The binder covers a surface of the toxin CcdB from Hyphomicrobiales that combines one face of a helix, short stretches of strand and the adjoining loops, with a mixture of charged, polar and nonpolar side chains. The binder is a nanobody of 119 residues. Every structure and binding effect described here is computed, and none is measured.

Target sequence: MARFRVYRLKQSETLVVDLQADLFDMLKTRIVAPLIPAHNIAHVMASLNPRATINGNAYVVAIHLLAAISLNELGELIGDLSNHRDKIVAATDFAFQGF

Starting nanobody: QVQLAETGGGLVQPGGARTLSCAASESIANAFSVGWYRQAPGKPRELVAEILRGGDTNYGDSLKGRFTISRDNAANTVNLQMNNLAPEDTALYYCNAEILRRGGIYDYWGQGTQVTVSS

A model of the two together, with the target as the first chain:
């Protein structure tokens, strides 16, 4: 497991990105945000919905929908969003700090 | 406000080439991303190409190799070179930039430039 890896959940087609710091890899849960295809998103809060690209497809990282999920729910590794780190970190900072 | 203005659209014959240019009213050198999207009639808007801060590029499915994105920070422009155009490339092409402003990350969009590839 590593921060910014993208998984498909075992029971659905939902993609999630792992946002938990690697220091806390001993926990039985991961803090994740869902990826919503960019063409399906309602534009409610741009600063919480940075765009990300996986395998040529555009998504929105829905930071306002953070959740802790069990390791047992993580399925296939789909990709890695570490090259989107700066905007994802800015969005999580905004979610918790308001600036 | 960042304003984005697209140019370079028009009618192109199949197999042809075209370069789209996007001029920004303010510096976009430190934008989190700059890029191009397209929307054909009756279809959802889709990624064509983007450049991330740090220099990485991403392309829409099956477009890498035919399409090349670049930017010129001195001219404050983002360019899209399109080669071997086909009728399925007919769409309205939009420039986009993701920029940190007071209050968060903002998406800025141009009005679009039409590219039409005749069959």
């Amino acid at each position: 497991m590593a921060r910014f890896r993208v998984y498909r959940l075992k029971q659905s087609e939902t993609l999630v990105v792992d946002l938990q710091a690697d220091l806390f890899d001993m926990l039985k849960t991961r803090i994740v945000a869902p990826l919503i295809p960019a063409h399906n998103i309602a534009h409610v809060m741009a600063s919480l919905n940075p765009r990300a690209t996986i395998n040529g497809n555009a998504y929105v990282v829905a930071i306002h929908l953070l959740a802790a999920i069990s390791l047992n729910e993580l399925g296939e590794l789909i990709g890695d969003l570490s090259n989107h780190r700066d905007k994802i970190v800015a969005a999580t900072d905004f979610a918790f700090q308001g600036f | 406000q960042v304003q984005l203005a697209e140019t370079g659209g028009g009618l192109v014959q199949p197999g042809g080439a075209r370069t789209l240019s996007c001029a920004a009213s303010e510096s976009i050198a430190n934008a989190f991303s700059v890029g191009w999207y397209r929307q054909a009639p009756g279809k959802p808007r889709e990624l064509v190409a983007e450049i991330l801060r740090g220099g990485d590029t991403n392309y829409g499915d099956s477009l890498k190799g035919r399409f090349t994105i670049s930017r010129d920070n001195a001219a404050n422009t983002v360019n899209l070179q399109m080669n071997n155009l086909a009728p399925e490339d007919t769409a309205l092409y939009y420039c986009n930039a993701e920029i940190l402003r007071r209050g968060g990350i903002y998406d800025y969009w141009g009005q679009g430039t039409q590219v039409t590839v005749s069959s």

Residues are numbered sequentially along each chain, not by an antibody scheme. Each round modifies the current lead, the best design up to that point, and is compared with it.

## Round 1: G104A

If G104A is tested, it is predicted to come out ahead of the starting design. Gly104, in the binder's CDR3, only grazes Ser47 and Phe94 of the target, whereas alanine rests against Phe94. The neighbouring binder residue Ile105 gains contact with target Ala90 and alters its hydrogen bonding to Ser47. The added methyl probably fills a small nonpolar gap and may also steady the loop. G104A is carried forward.

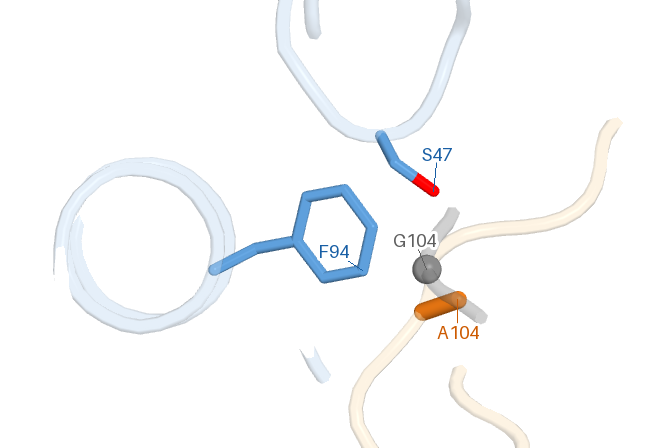
G104A beside target Ser47 and Phe94, with the old side chain in gray, the new one in orange and target residues in blue. Dashes in these pictures mark polar contacts in a single prediction; only those that persist from model to model count as bonds in the text.

## Round 2: F32Y

Introduce F32Y and the prediction is a decline in binding. In CDR1, either ring lies against Asp86, Lys87 and Ala90 of the target helix, and the hydroxyl finds no new partner. Elsewhere, binder Ile105 regains a backbone-to-backbone hydrogen bond with target Ser47 but loses its packing there, while binder Tyr37 and Asp56 lose packing on target Ile41 and Asn83, respectively. Phe32 stays.

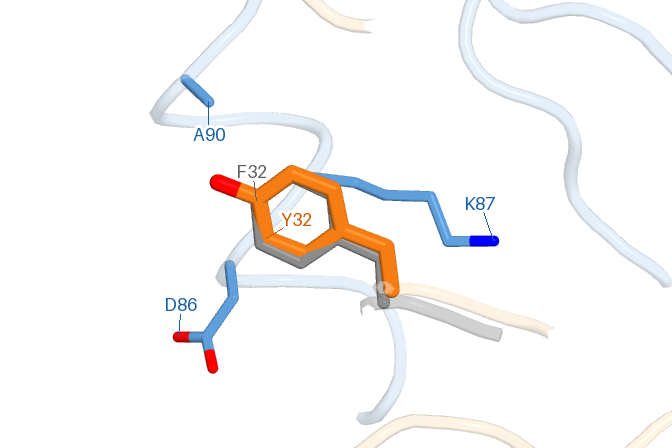
F32Y with target Asp86, Lys87 and Ala90.

## Round 3: R53I

Model output for R53I: severely impaired binding to the target. Arg53, in CDR2, forms a salt bridge with target Asp86. Isoleucine has neither the charge nor the reach to do so, which plausibly explains why the variant cannot be placed reliably on the target. The change is dropped.

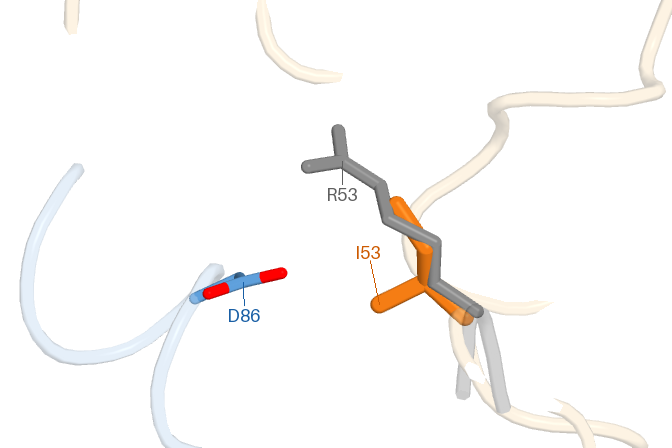
R53I laid onto the earlier design's pose, with target Asp86.

## Round 4: A104E

If A104E is tested, it is expected to fall far behind the current lead. Ala104 sits against target Phe94, and no dependable complex emerges with glutamate. A long, charged side chain is probably a poor match for a close approach to an aromatic ring. Ala104 is kept.

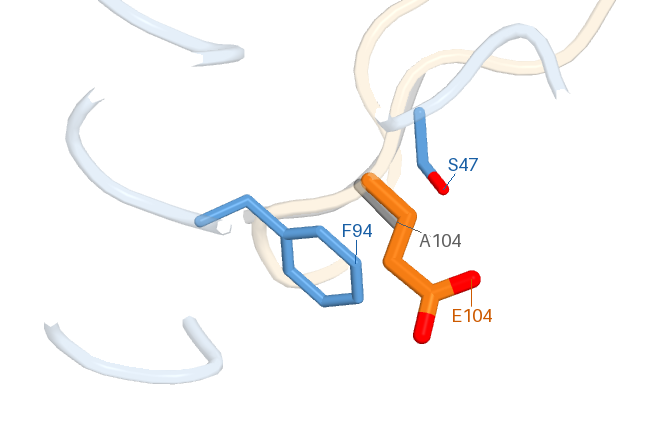
A104E with target Ser47 and Phe94.

## Round 5: I105R

With I105R, the computed result is a steep decline in binding. Ile105 of CDR3 nestles among target Ala46, Ser47, Lys87 and Ala90, bridging a loop and the helix. The variant's placement is uncertain, but arginine would bring extra length and a positive charge next to Lys87, and either could disrupt the fit. The current lead stands.

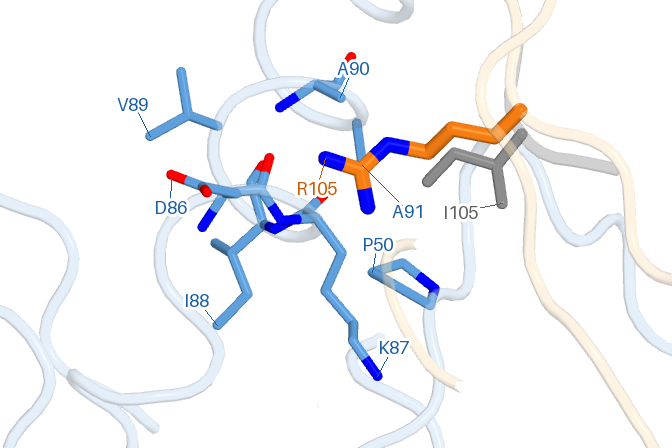
I105R laid onto the earlier design's pose, with target Pro50 and Asp86 through Ala91.

## Round 6: E98Q and I105H

Model output for E98Q with I105H: greatly impaired binding, with no well-defined complex. Glu98, in CDR3, forms a salt bridge with target Lys87 and a hydrogen bond to the backbone of target Arg51. Glutamine removes its charge, while histidine puts a polar ring in the nook that Ile105 fills. Either could be responsible, and both are discarded.

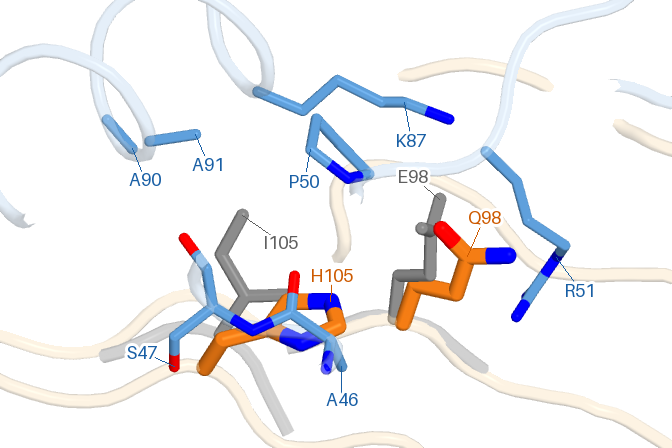
E98Q and I105H laid onto the earlier design's pose, with target residues including Ser47, Arg51, Lys87 and Ala90.

## Round 7: F32G

If F32G is tested, it is predicted to trail the current lead by a wide margin. Glycine removes the ring that covers target Asp86, Lys87 and Ala90, and the binder no longer docks convincingly. Lost contact area and a looser CDR1 are both plausible causes. Phe32 is retained.

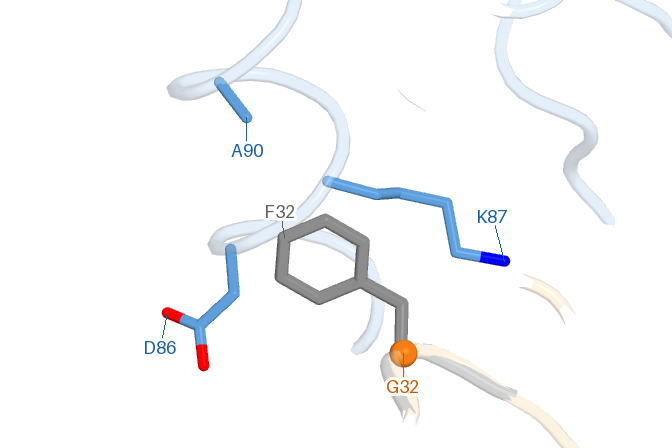
F32G laid onto the earlier design's pose, with target Asp86, Lys87 and Ala90.

## Round 8: D56H

Introduce D56H and modelled binding declines sharply. Asp56, in CDR2, touches target Asn83 and hydrogen bonds to it. Histidine can also form hydrogen bonds, but its bulkier, largely neutral ring may not suit the same geometry. The variant yields no reliable arrangement to inspect and is set aside.

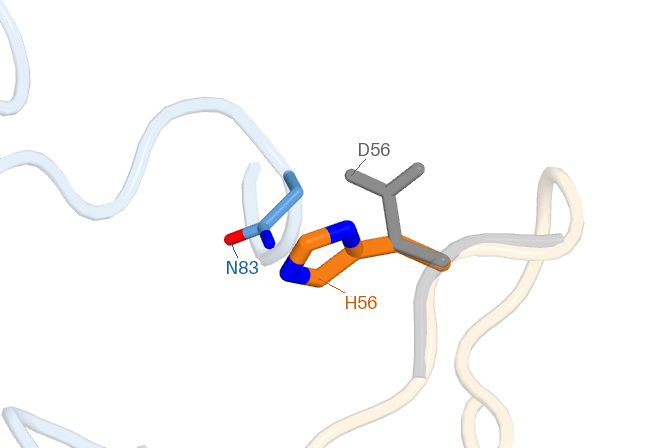
D56H laid onto the earlier design's pose, with target Asn83.

## Round 9: E98W

Model output for E98W: heavily impaired binding to the target. Binder Glu98 lies against both Arg51 and Lys87 of the target, a basic setting well suited to a carboxylate. Tryptophan cannot form the salt bridge and probably crowds the site, though the resulting complex is too uncertain to show this. Glu98 remains.

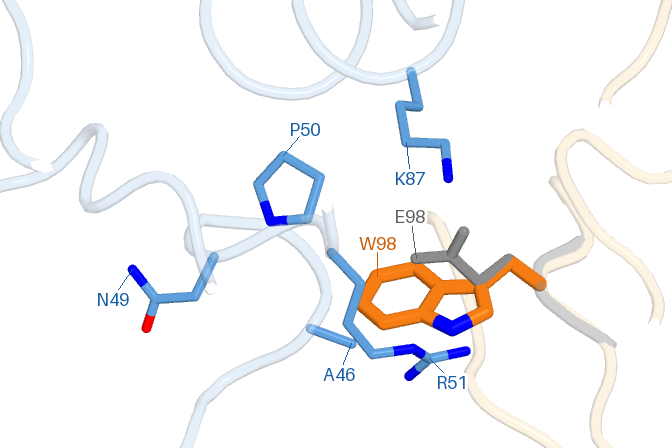
E98W laid onto the earlier design's pose, with target Ala46, Asn49, Pro50, Arg51 and Lys87.

## Round 10: N96Q

If N96Q is tested, it is expected to come out ahead of the current lead. Asn96, at the base of CDR3, hydrogen bonds to target Arg51, whereas the longer glutamine only brushes it. Binder Tyr37 also loses its hydrogen bond to Arg51 and its contact with target Ile41, and binder Asp56 loses packing on target Asn83. These losses do not explain the improvement. N96Q joins G104A in the current lead.

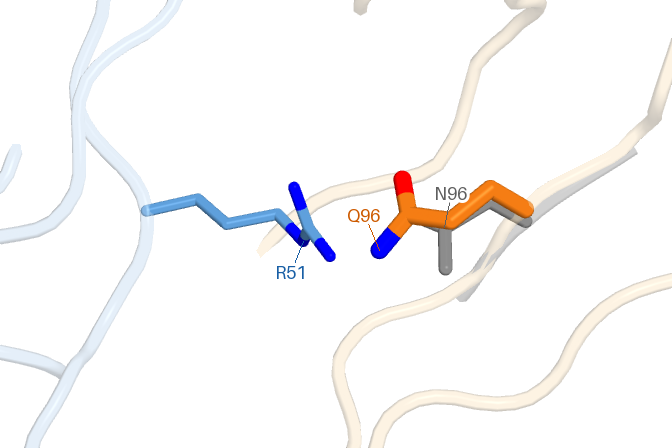
N96Q with target Arg51.

## Round 11: A104S

Introduce A104S and a large decline in binding is predicted. In the current lead, Ala104 only lightly touches target Ser47 and Phe94, yet serine leaves the binder without a credible placement. A hydroxyl may be unwelcome beside Phe94, as the glutamate appears to be, but so faint a contact hardly accounts for the size of the effect. Alanine stays.

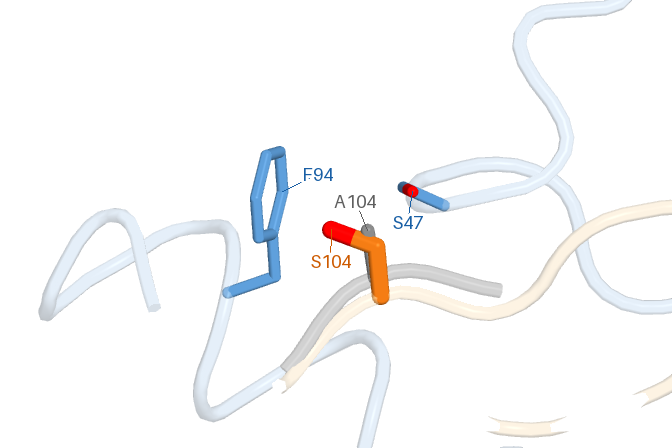
A104S laid onto the earlier design's pose, with target Ser47 and Phe94.

## Round 12: F32Y

Model output for F32Y, now alongside Gln96: impaired binding to the target. Tyrosine covers target Asp86, Lys87 and Ala90 just as phenylalanine does. Binder Trp109 gains contact with target Arg51, while binder Ile105 loses contact with target Ala46. This exchange offers no clear explanation, although an unpaired hydroxyl may carry a cost. The change is not adopted.

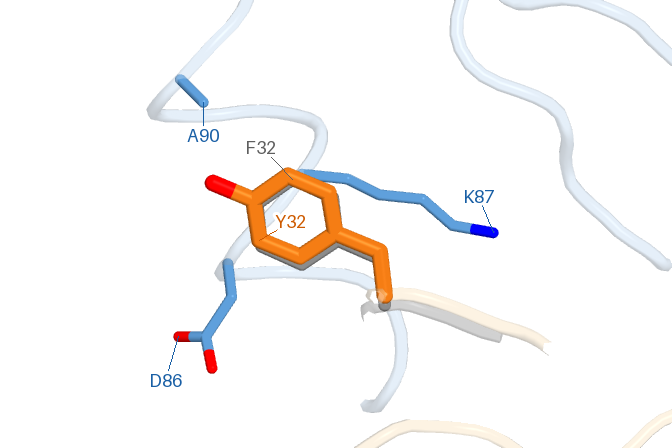
F32Y with target Asp86, Lys87 and Ala90.

## Round 13: A104G and D107E

If A104G and D107E are tested together, the variant is predicted to land far behind the current lead. The first removes the methyl near target Phe94, and the second lengthens the CDR3 aspartate that forms a salt bridge with target Arg51. No trustworthy complex results. The starting design docks with Gly104, which casts some suspicion on D107E, but that change is not isolated. Neither is kept.

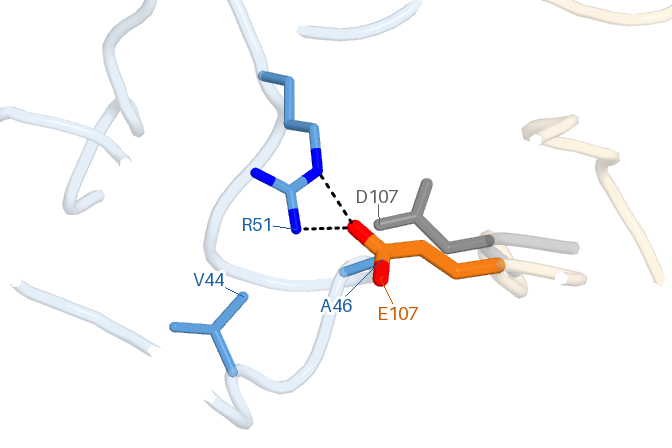
D107E with target Val44, Ala46 and Arg51.

## Round 14: E50S

With E50S, the expected result is a major decline in binding. Glu50, in CDR2, hydrogen bonds to Thr53 on a target strand. Serine is uncharged and probably too short to preserve that bond, and the binder's position becomes uncertain. The current lead is unchanged.

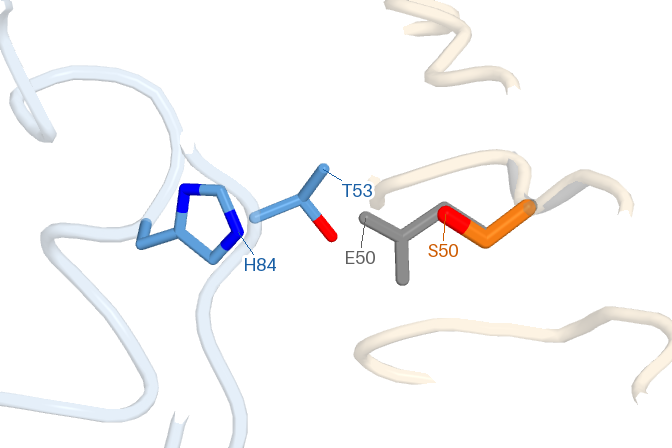
E50S laid onto the earlier design's pose, with target Thr53 and His84.

## Round 15: L100Y and G103R

Model output for L100Y with G103R: improved binding to the target. In CDR3, Leu100 scarcely reaches target Ala90, and Gly103 skims target Ala90, Phe94 and Phe99. After the changes, Tyr100 lies against Ala90 and Arg103 against Phe99, although binder Ile105 gives up its packing and hydrogen bond with target Ser47. The larger side chains probably cover more of this nonpolar patch, but their contributions cannot be separated. Both are carried forward.

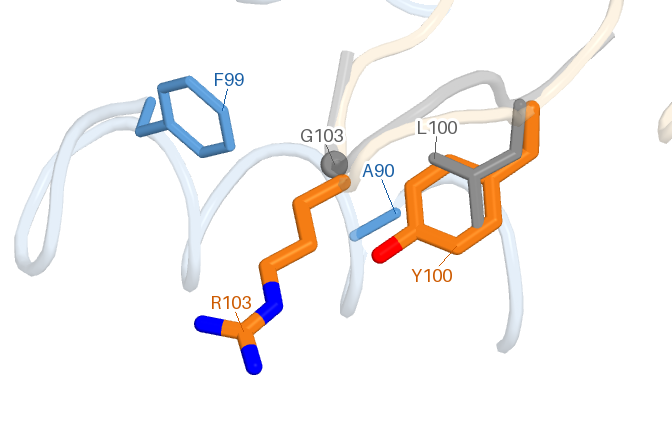
L100Y and G103R with target Ala90 and Phe99.

## Round 16: F32N and I105P

If F32N and I105P are tested together, they are expected to finish well behind the current lead, a large loss. Binder Phe32 and Ile105 both contact target Lys87 and Ala90. Asparagine replaces the ring with a small polar group, and proline constrains the CDR3 backbone. The complex becomes unreliable, with neither change separately accountable, and both are rejected.

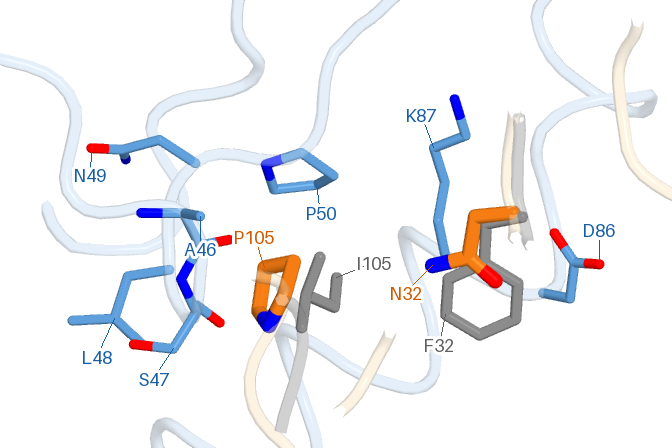
F32N and I105P laid onto the earlier design's pose, with target Ala46 through Pro50, Asp86 and Lys87.

## Round 17: F32Y

Introduce F32Y alongside Tyr100 and Arg103, and computed binding declines steeply. Tyrosine keeps the contacts with target Asp86 and Lys87 but loses Ala90. Binder Ile105 also parts from Ala90, and binder Ala104 from target Phe94. The enlarged CDR3 side chains may leave less room for the hydroxyl, which would explain a greater penalty than before. Phe32 again stays.

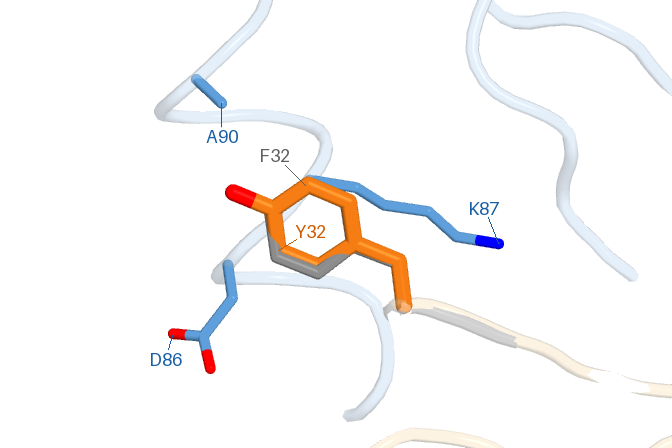
F32Y with target Asp86, Lys87 and Ala90.

## Round 18: E50D

Model output for E50D: severely impaired binding, with no dependable placement. Aspartate keeps the charge of binder Glu50 but is a methylene shorter. Together with the serine result, this suggests that the hydrogen bond to target Thr53 depends on reach, and that charge alone is insufficient. Glu50 is retained.

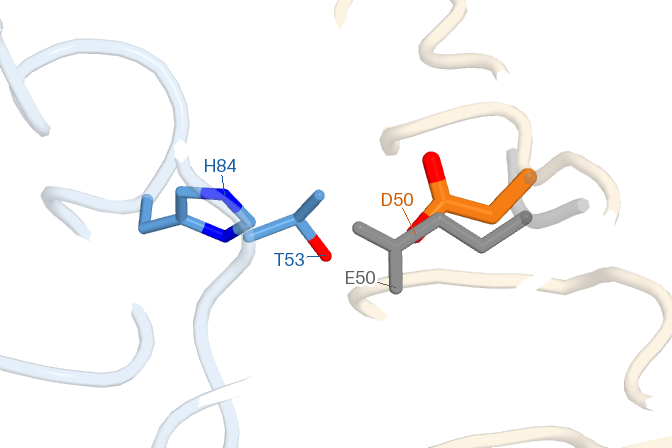
E50D with target Thr53 and His84.

## Round 19: E50S and R53D

If E50S and R53D are tested together, they are predicted to fall far short of the current lead. Serine presumably forfeits the bond to target Thr53, and aspartate replaces the salt bridge to target Asp86 with like charges. The binder cannot be positioned reliably. E50S is already very damaging alone in an earlier lead, so the share due to R53D is unknown. Both are discarded.

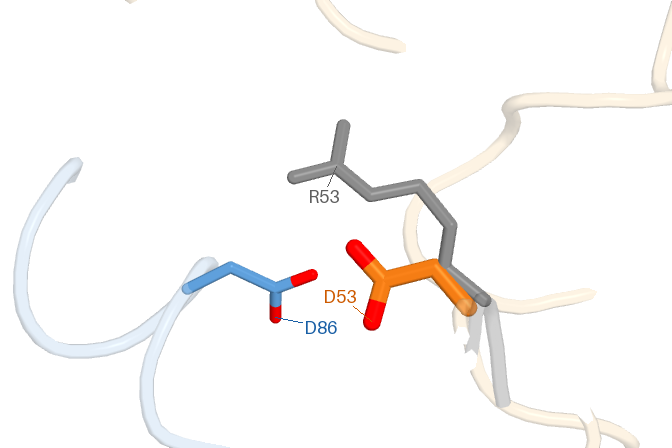
R53D laid onto the earlier design's pose, with target Asp86.

## Final design

The best design is the lead from round 15, carrying N96Q, L100Y, G103R and G104A. Its predicted binding is far better than that of the starting nanobody, and its modelled interface is of moderate confidence.

Final sequence: QVQLAETGGGLVQPGGARTLSCAASESIANAFSVGWYRQAPGKPRELVAEILRGGDTNYGDSLKGRFTISRDNAANTVNLQMNNLAPEDTALYYCQAEIYRRRAIYDYWGQGTQVTVSS

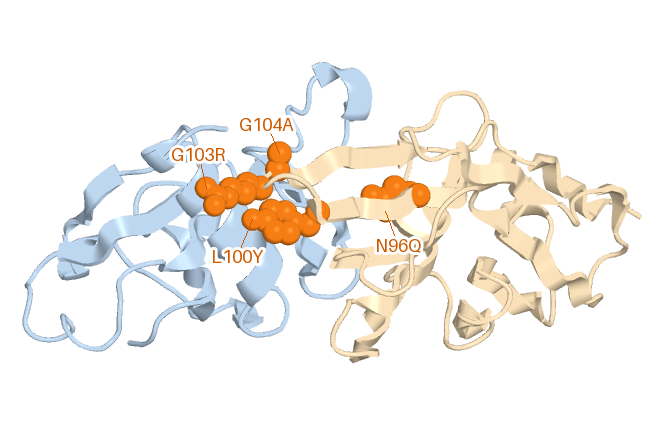
The final complex, with the target in pale blue, the binder in pale orange and side chains that differ from the start as orange spheres.

## What the target wants

The predictions favor nonpolar coverage of the target helix around Lys87, Ala90 and Phe94. The binder supplies it with phenylalanine at 32, branched isoleucine at 105 and small alanine at 104. Larger side chains are favored toward target Ala90 and Phe99, where binder Tyr100 and Arg103 help as a pair.

Around this patch, the predictions favor polar partners of matching charge and length: binder Arg53 for target Asp86, Glu98 for Lys87 and the Arg51 backbone, Glu50 for Thr53, and Asp56 for Asn83. Binder Asp107 pairs with target Arg51, though its importance is not tested alone. Glutamine is preferred to asparagine at binder position 96, for reasons the contacts leave open.

The predictions argue against adding a hydroxyl at binder position 32 or removing its ring, placing polar groups at 104 or arginine at 105, shortening Glu50, and replacing the charged side chains at 53, 56 and 98 with nonpolar or bulky ones. Even conservative changes can be costly on this surface.